Designing a minibinder against a YHS domain-containing protein

The site on this YHS domain-containing protein from Hyphomicrobiales posed a problem of mixed chemistry. Small alanines and aromatic rings lay among hydroxyl groups and charged side chains, so a binder had to cover nonpolar surface while accommodating polar neighbours that would otherwise be solvated. No design was made or assayed, and all structures and outcomes here were computed.

The target sequence was: MRTPRLFGPLLGIACAGLLAGAAQATPGLTERVVSDPASGIALYGYDPVAYFTDGRPVQGRRDIEVEWGGAAWRFESEANRAAFLSKPEAYAPRYGGYDPRAVARGVAAAGHPLLFRISGDRLYLFRSPEDRDAAANLREADAAWPKLRRQLIEN

The starting binder, 81 residues long, was: GISLHELFRAVHRAFRQVSDDPDPEIRRQVREAREGFDRLFEALLKSDLSLEESFARIREFLRENAGDIPGFDVEALVRLI

Co-folded model of the target and the binder:
């Protein structure tokens, strides 16, 4: 009798819309982003630009939105939406918002929008405070991400 | 060379470093400068200005609106341009 422990460290996610890290594949996309599977909202509605402007997680507004990477992105302001539209890859989290330590191991575990770090002028989301504080395995995550991203998109 | 988006993030990084000043008047100045910068950046993204012209506008803005903020090194940011 074996019980697979696939339970990721999605524990402690305060947002009611956050779900386990397994992403659903969407045919034809070249990007994959952590999103609320019920609504398709990227990062559970947190503004990806505000991490850089405000230095903290900020909920985006329902009426300020853009579709990118198969998900809907919300913004605190039209200025943030314009910045994102101009260059989404500059503000979207690395590894689609999946936890770098898990990505380094080939696993898509959703990062939590409240557990973030800006490093090398890029946004990272983590599944736990311990993983955020360590911020380890970025080089290994860089190496593993292209294959994992393809698997997530194709399925 | 630095892109507009790299400069945008660098400017905001500098604002964050001074945003918790104990003086509420300085905190207000930082907030106002940051909001003004965001409006400028949006306008530049929607404009037909060249990159060099956009950098000139950002340089002028920072010198006019953030030069007096303690700990905000405008000239370090301008050197990125």
């Amino acid at each position: 009798m074996r019980t697979p422990r696939l339970f990721g460290p999605l524990l402690g996610i305060a947002c009611a819309g956050l779900l386990a890290g397994a992403a659903q594949a969407t045919p034809g996309l070249t990007e994959r982003v952590v999103s609320d599977p019920a609504s398709g909202i990227a990062l559970y509605g947190y503004d990806p630009v505000a991490y850089f402007t405000d230095g903290r997680p900020v909920q985006g507004r329902r009426d300020i939105e853009v579709e990118w990477g198969g998900a809907a992105w919300r913004f605190e302001s039209e200025a943030n939406r314009a910045a994102f539209l101009s260059k989404p890859e500059a503000y979207a989290p690395r590894y689609g918002g999946y936890d770098p330590r898990a990505v380094a191991r080939g696993v898509a575990a959703a990062g939590h929008p409240l557990l973030f770090r800006i490093s090398g002028d890029r946004l990272y989301l983590f599944r736990s405070p311990e993983d955020r504080d360590a911020a380890a395995n970025l080089r290994e995550a860089d190496a593993a991400w292209p294959k994992l991203r393809r698997q997530l998109i194709e399925n | 060379g630095i892109s507009l988006h790299e400069l945008f993030r660098a400017v905001h990084r500098a604002f964050r470093q001074v945003s918790d000043d104990p003086d509420p008047e300085i905190r207000r100045q930082v907030r106002e400068a940051r909001e003004g910068f965001d409006r400028l950046f949006e306008a530049l993204l929607k404009s037909d200005l060249s990159l060099e012209e956009s950098f000139a506008r950002i340089r002028e803005f920072l010198r006019e609106n953030a030069g007096d903020i303690p700990g905000f090194d405008v000239e370090a940011l301008v050197r990125l341009i």

The binder met the target with two helices. From helix 1, H5, F8 and R9 gathered around target Y91, H12 lay on T53, R13 paired with D121, and R16 reached the backbone of F52. From helix 2, R34 paired with target D54, while E42 and L45 lay along the target helix bearing A79, A82 and S86. A script chose the substitutions, and each variant was built on and compared with the baseline, the best design up to that point.

1. P24E replaced a proline in binder helix 2 that had no persistent contact with the target. The variant was predicted to grip about as tightly as the starting design, which remained the baseline. The glutamate found no partner either, so this position probably contributed little to recognition.

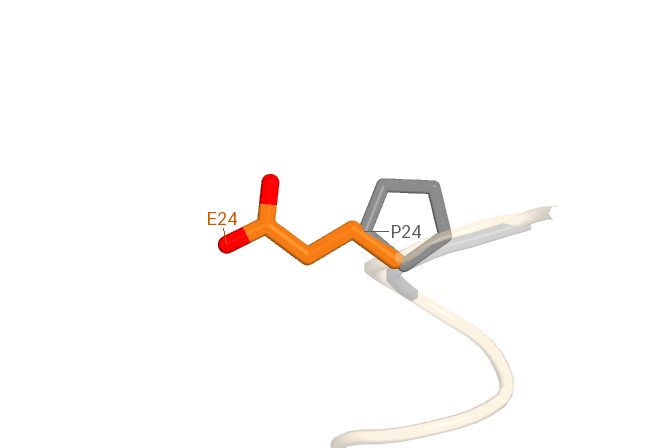
P24E is shown with the old side chain gray and the new one orange; target residues, otherwise blue, are too distant to appear. These views use one predicted model apiece and draw its polar contacts as dashes; only those that persist from model to model count as bonds in the text.

2. Q17E put a negative charge on helix 1, in place of a glutamine that did not engage the target. Under this substitution, modelled binding was essentially unaffected, and it was not kept. E17 also stayed out of the interface. Binder R9 lost its hydrogen bond to the backbone of target D121, apparently at little cost.

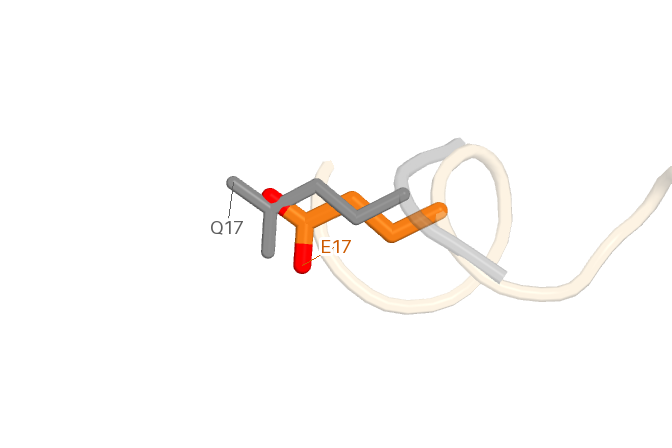
Q17E is shown with no target residue near enough to draw.

3. F41Q exchanged an aromatic ring on helix 2, which only grazed target A83 and Y91, for a polar amide. The result was a large loss of predicted affinity, and the baseline stood. The variant could not be placed reliably on the target. The phenylalanine's slight contacts hardly explained so large an effect, but its ring may have supported the packing of the binder's helices behind the interface.

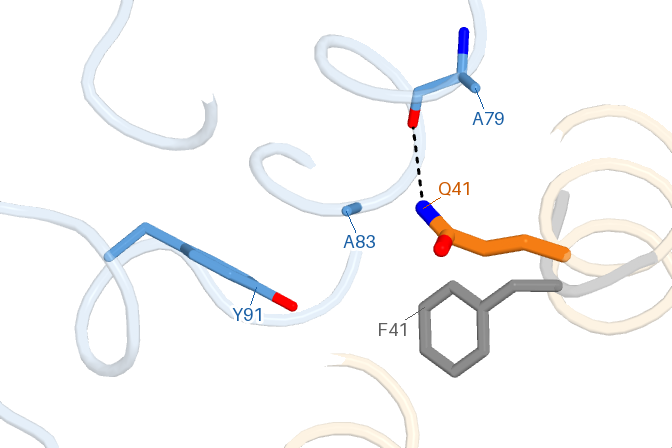
F41Q is shown beside target A79, A83 and Y91.

4. R16N/E42L altered both interface helices. Binder R16 had hydrogen-bonded to the backbone of target F52 and rested against G55, while E42 had lain on A79. The variant was expected to hold more loosely than the baseline and was dropped. N16 lay against target D54, and L42 only brushed E78 and A82. Binder D38 picked up target A79, but F8 left V49 and Y91, and R9 lost its bond to the D121 backbone. These losses may have outweighed the new contacts, though neither substitution could be blamed alone.

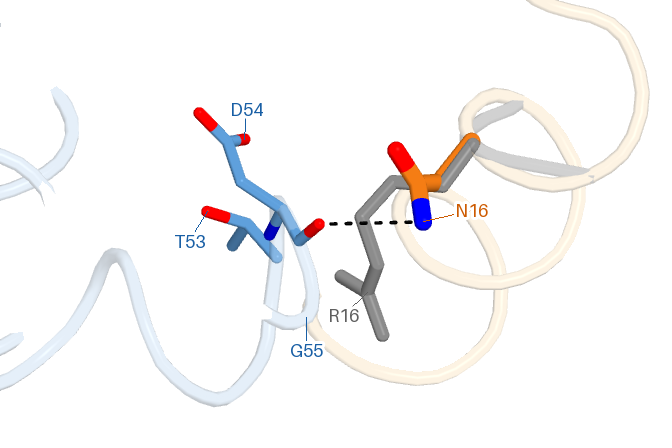
R16N is shown near target T53, D54 and G55, with the old binder superposed on the new pose.

5. H5N/F8W changed neighbouring turns of helix 1. H5 had contacted target A83, S86, K87 and Y91, hydrogen-bonding to the serine and tyrosine, and F8 had nestled against V49, T53 and Y91. Computed binding was much worse, so both original residues stayed. N5 kept those hydrogen bonds and reached the A83 backbone, but packed only against Y91. W8 traded Y91 for N80 and A83. Binder R9 also lost some contact with target D121, and E42 left A79 and approached the like-charged E78. Hydrogen bonds alone seemed insufficient when the packing around them changed.

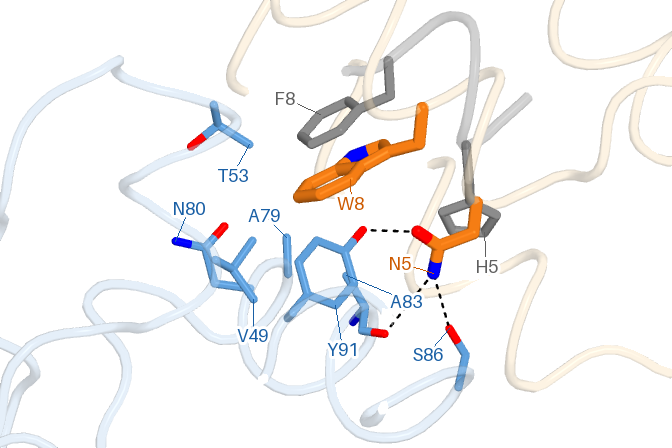
H5N/F8W is shown among target V49, T53, A79, N80, A83, S86 and Y91.

6. R13H/R34E replaced arginines that had formed salt bridges, R13 with target D121 and R34 with target D54. Predicted affinity fell steeply, and the variant was discarded. No dependable bound arrangement emerged. Histidine is shorter than arginine and mostly neutral, and E34 would probably have repelled D54, but the separate costs were unresolved.

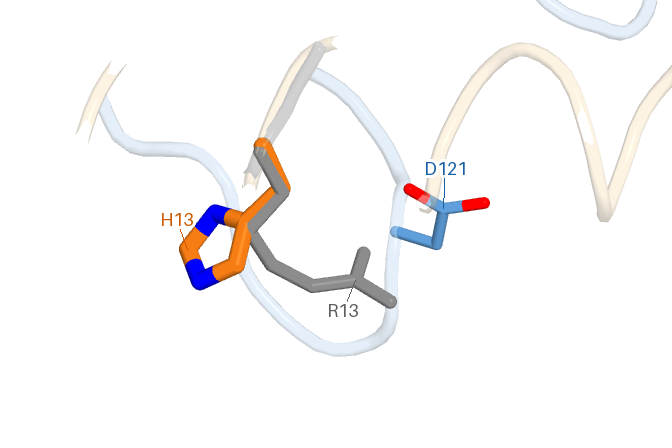
R13H is shown near target D121, with the variant superposed on the earlier pose.

7. R9I/E32A removed a charge from each interface helix. R9 had lain against target F52, Y91 and D121, with a salt bridge to D121 and hydrogen bonds to the A90 and D121 backbones, whereas E32 had no regular partner. The variant was predicted to grip more tightly and became the baseline. I9 settled on F52, and the binder shifted. Its F8 moved from target V49 and Y91 to A79 and A83, R16 bonded to the D54 backbone, and R13 lost its bridge to D121. A compact hydrophobe against F52 plausibly allowed better seating with less desolvation of charge, although A32 may have helped by favouring the helix.

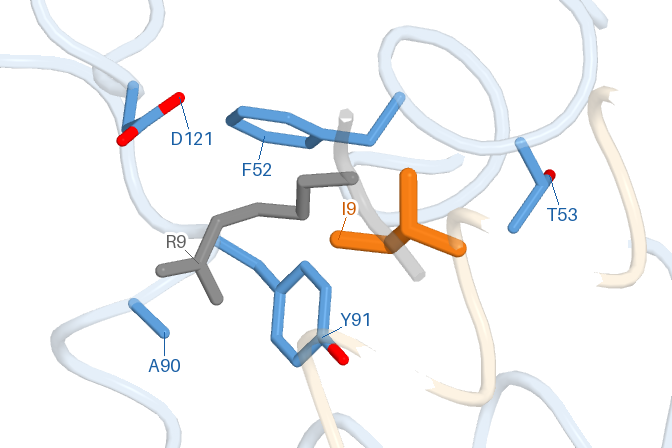
R9I is shown with target F52, T53, A90, Y91 and D121.

8. R39E reversed the charge at a helix 2 position with no sustained target contact. Modelled binding was about the same, and R39 was retained. E39 likewise made no lasting contact. Binder R34 gained a salt bridge to target D54 relative to the baseline, with no evident net benefit.

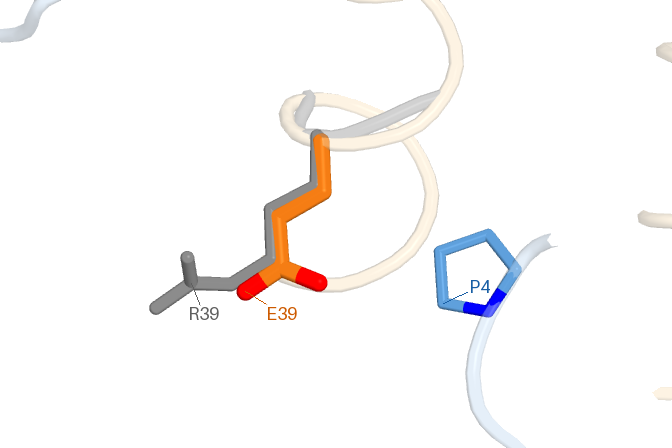
R39E is shown with target P4, the old binder being overlaid on the new pose.

9. F41K/K46M changed two residues of helix 2, where F41 now rested on target A83 and K46 had no stable target partner. The pair brought a large predicted loss of affinity and was not adopted. There was no trustworthy pose to inspect. A charged lysine in the nonpolar setting of F41 was the likelier cause, though an effect of M46 could not be excluded.

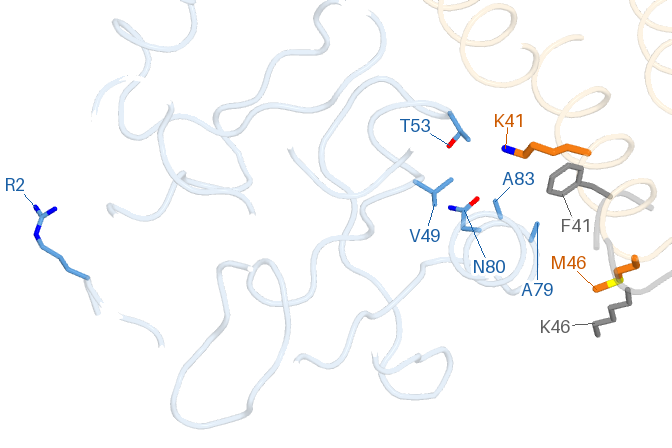
F41K/K46M is shown with target R2, V49, T53, A79, N80 and A83.

10. L45M put a more flexible hydrophobe on helix 2, where leucine had covered target A82 and S86. The binder was expected to hold about as firmly as before, so leucine stayed. M45 covered the same residues. Binder F41 added contact with target A82, while H5 gained a backbone hydrogen bond with Y91 but lost its A83 contact and its bond to S86. Either nonpolar side chain seemed adequate for this patch.

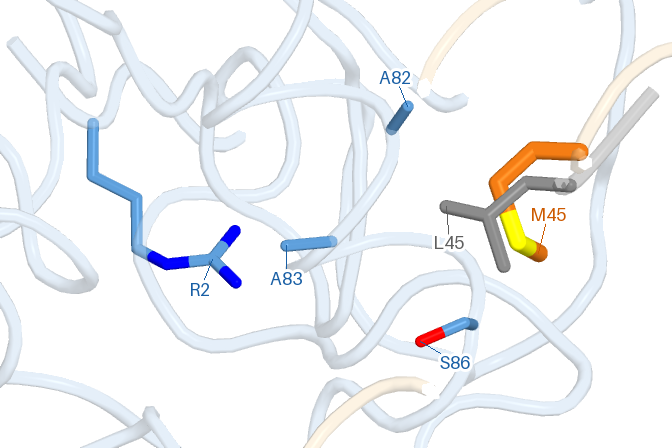
L45M is shown with target R2, A82, A83 and S86.

11. F41E/E42M effectively moved an acid one step along helix 2. F41 had touched target A83, and E42 had pressed against the similarly charged target E78. Under these substitutions, predicted binding was far worse, and the baseline was unchanged. No convincing complex was obtained. Any relief from removing the charge at 42 was probably overwhelmed by putting a carboxylate where the ring had been.

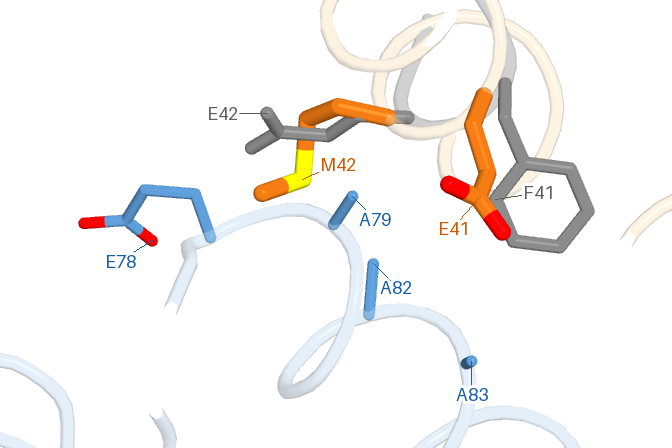
F41E/E42M is shown near target E78, A79, A82 and A83, with the variant overlaid on the earlier pose.

12. R16K/D48F combined changes in helix 1 and a loop. R16 had leaned on target D54 and hydrogen-bonded to the T53 and D54 backbones, while D48 had been clear of the interface. Predicted affinity stayed roughly level, and neither change was carried forward. The binder shifted, leaving K16 near the positive target R56 without those bonds, and F48 unengaged. Binder R13 gained contact with target T53, and E42 escaped the charge of E78, which may have compensated.

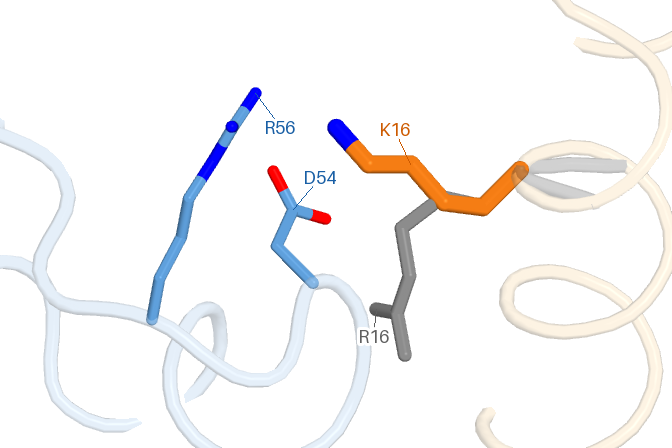
R16K is shown near target D54 and R56, with the old binder superposed on the new pose.

13. I9A/F41Y trimmed the helix 1 side chain lying on target F52 and added a hydroxyl to the helix 2 ring lying on target A83. The variant was predicted to grip far more loosely and was set aside. Its position on the target was uncertain. Alanine may have left F52 uncovered, the hydroxyl may have fitted poorly in a nonpolar space, or both.

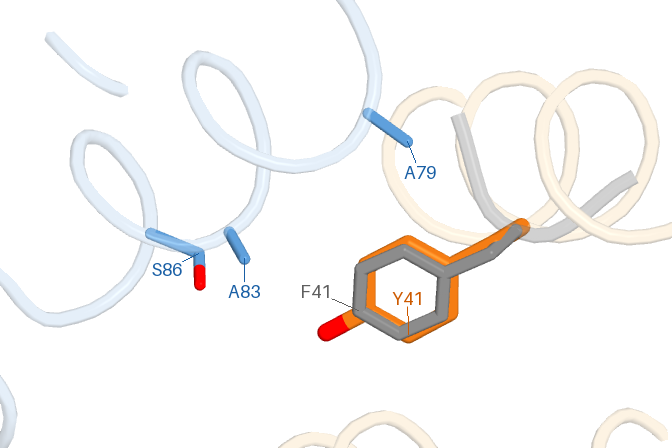
F41Y is shown beside target A79, A83 and S86.

14. H5I placed a branched hydrophobe on helix 1, where histidine had contacted target A83, K87 and Y91 and hydrogen-bonded to S86 and Y91. Computed binding was much poorer, so H5 remained. No reliable pose was found. Isoleucine has neither a flat ring nor polar side-chain atoms, and this site probably rewarded histidine's combination of the two.

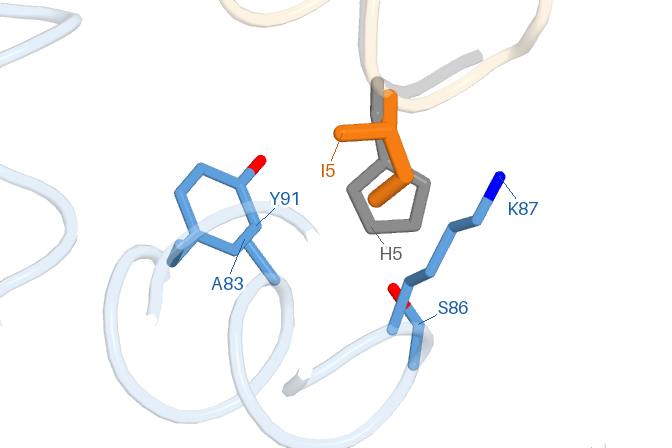
H5I is shown among target A83, S86, K87 and Y91.

15. H12Q/V78L replaced the helix 1 histidine resting on target T53 and a valine in binder helix 4 with no consistent target contact. The variant gained predicted affinity and became the baseline. Q12 still lay on T53, and binder L78 stayed outside the interface. Binder R13 also came onto T53, and E42 no longer sat close to the charge of target E78. These small adjustments or better internal packing by leucine could have helped, but the contacts did not single out either substitution.

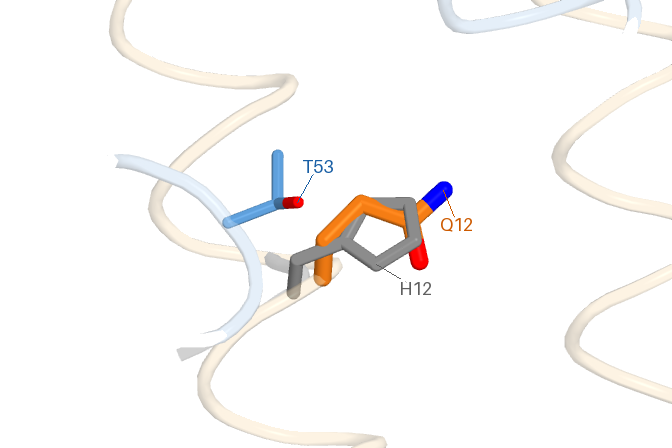
H12Q is shown against target T53.

16. F8L/Q12M altered two helix 1 residues that touched target T53, with F8 also spanning A79 and A83. The binder was expected to hold much more weakly, and the baseline was kept. Both new side chains contacted only T53, and the pose moved. Binder I9 lost target Y91, R13 lost T53 and the F52 backbone, and E42 again approached the charge of E78, although R16 gained a bond to the T53 backbone and L45 reached A83. Leucine was perhaps too small to bridge the site as phenylalanine had, but M12 may have shared the responsibility.

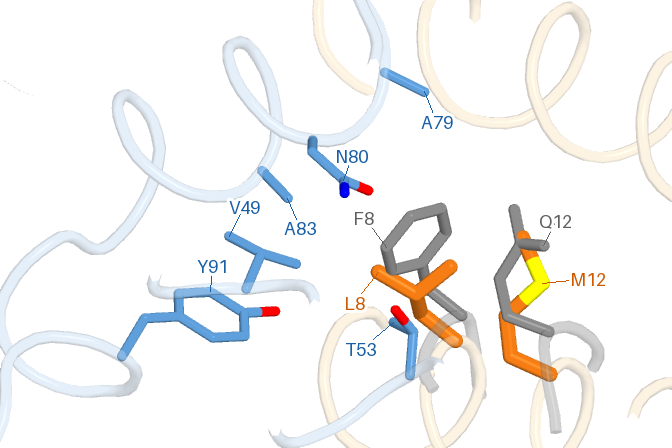
F8L/Q12M is shown with target V49, T53, A79, N80, A83 and Y91.

17. E42I replaced the helix 2 glutamate lying against target E78 and A79 with a branched nonpolar residue. Under this substitution, modelled binding was better, and the variant became the baseline. I42 touched the same residues, and no other contacts changed. Isoleucine probably covered the methyl group of A79 and the aliphatic part of E78 without the cost of holding an acid beside an acidic surface.

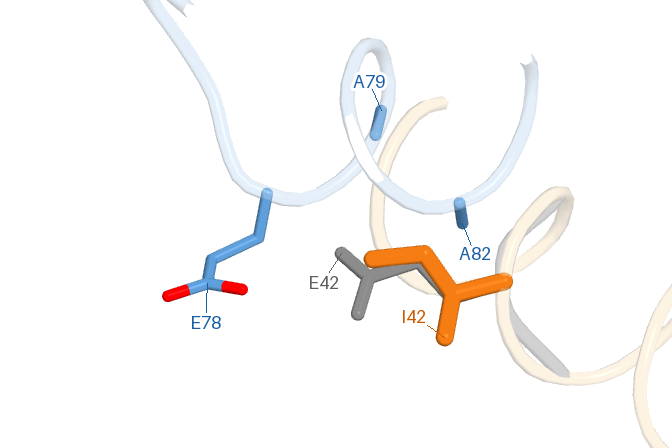
E42I is shown near target E78, A79 and A82, with the old binder overlaid on the new pose.

18. Q12H/R16H put two histidines on helix 1. Q12 had touched target T53, and R16 had contacted D54 and bonded to its backbone while lying near the positive target R56. Predicted affinity was on a par with the baseline, which stood. H12 kept the T53 contact, and H16 only skimmed T53 and D54. Less repulsion from R56 may have offset the lost hydrogen bond.

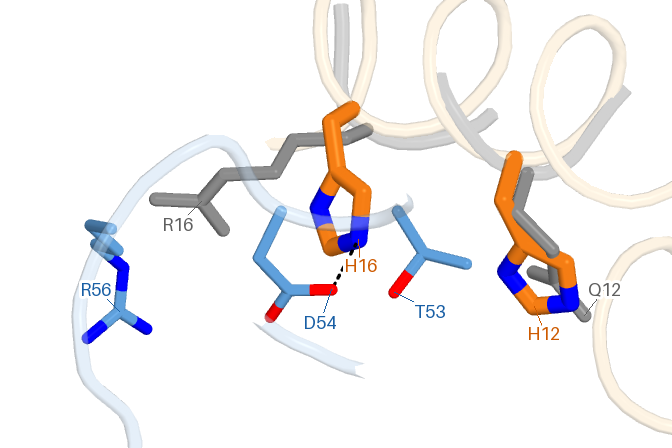
Q12H/R16H is shown with target T53, D54 and R56.

19. R16E/D38V reversed the charge of the helix 1 residue bonded to the backbone of target D54 and replaced a helix 2 aspartate resting on target A79. The predicted grip was far looser, and the variant was not kept. It had no well-defined placement on the target. E16 could not donate arginine's hydrogen bond and may have repelled D54, while valine may have disturbed helix 2 or its fit against A79.

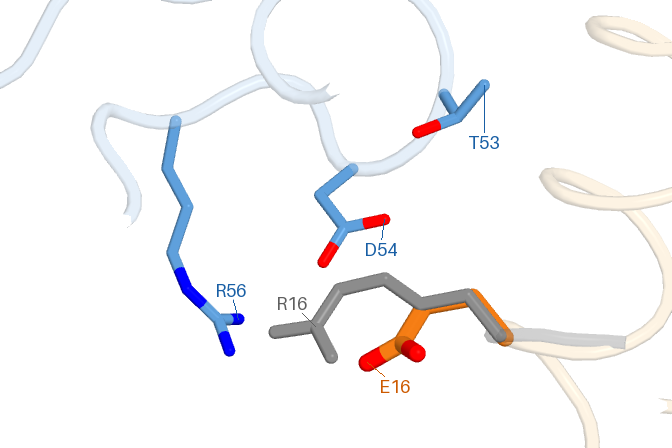
R16E is shown near target T53, D54 and R56, with the variant superposed on the earlier pose.

The best design was variant 17, which carried R9I/H12Q/E32A/E42I/V78L. It was predicted to bind far better than the starting design, and its interface was modelled with confidence.

Its sequence was: GISLHELFIAVQRAFRQVSDDPDPEIRRQVRAAREGFDRLFIALLKSDLSLEESFARIREFLRENAGDIPGFDVEALLRLI

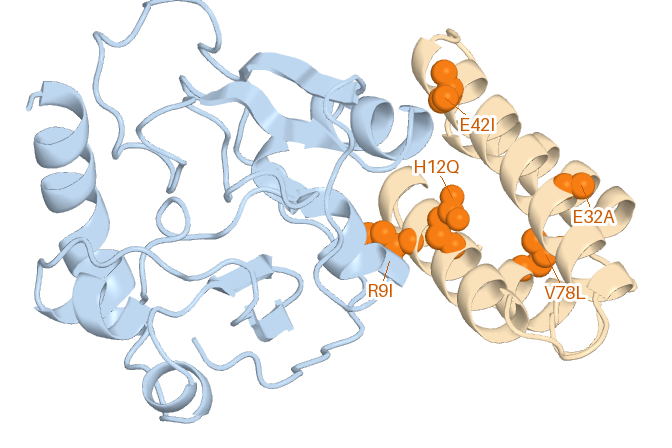
The final complex is shown with the target pale blue, the binder pale orange and the side chains that differ from the start as orange spheres.

Overall, the predictions favoured a largely nonpolar interface with a polar anchor. The anchor was binder H5, whose ring both packed against the target and hydrogen-bonded to S86 and Y91. Beside it, the preferred binder residues were phenylalanine at 8, spanning target T53, A79 and A83, and phenylalanine at 41, over A83. Isoleucine suited position 9 against target F52 and Y91, and position 42 against E78 and A79, while leucine or methionine served at 45 against A82 and S86. Single substitutions supported the preferences at 5, 41, 42 and 45, whereas those at 8 and 9 rested on paired changes.

The polar rim appeared more tolerant. Glutamine or histidine at binder position 12 covered target T53, and variants with arginine, lysine or histidine at 16 fared similarly. The best design kept R13 against the backbone of target F52 and R34 paired with D54, and it needed no salt bridge to D121. The predictions argued against replacing H5, resizing F8 or making position 41 more polar. They also disfavoured an acid at 42 beside target E78 and, less certainly, acids at 16 or 34 facing target D54.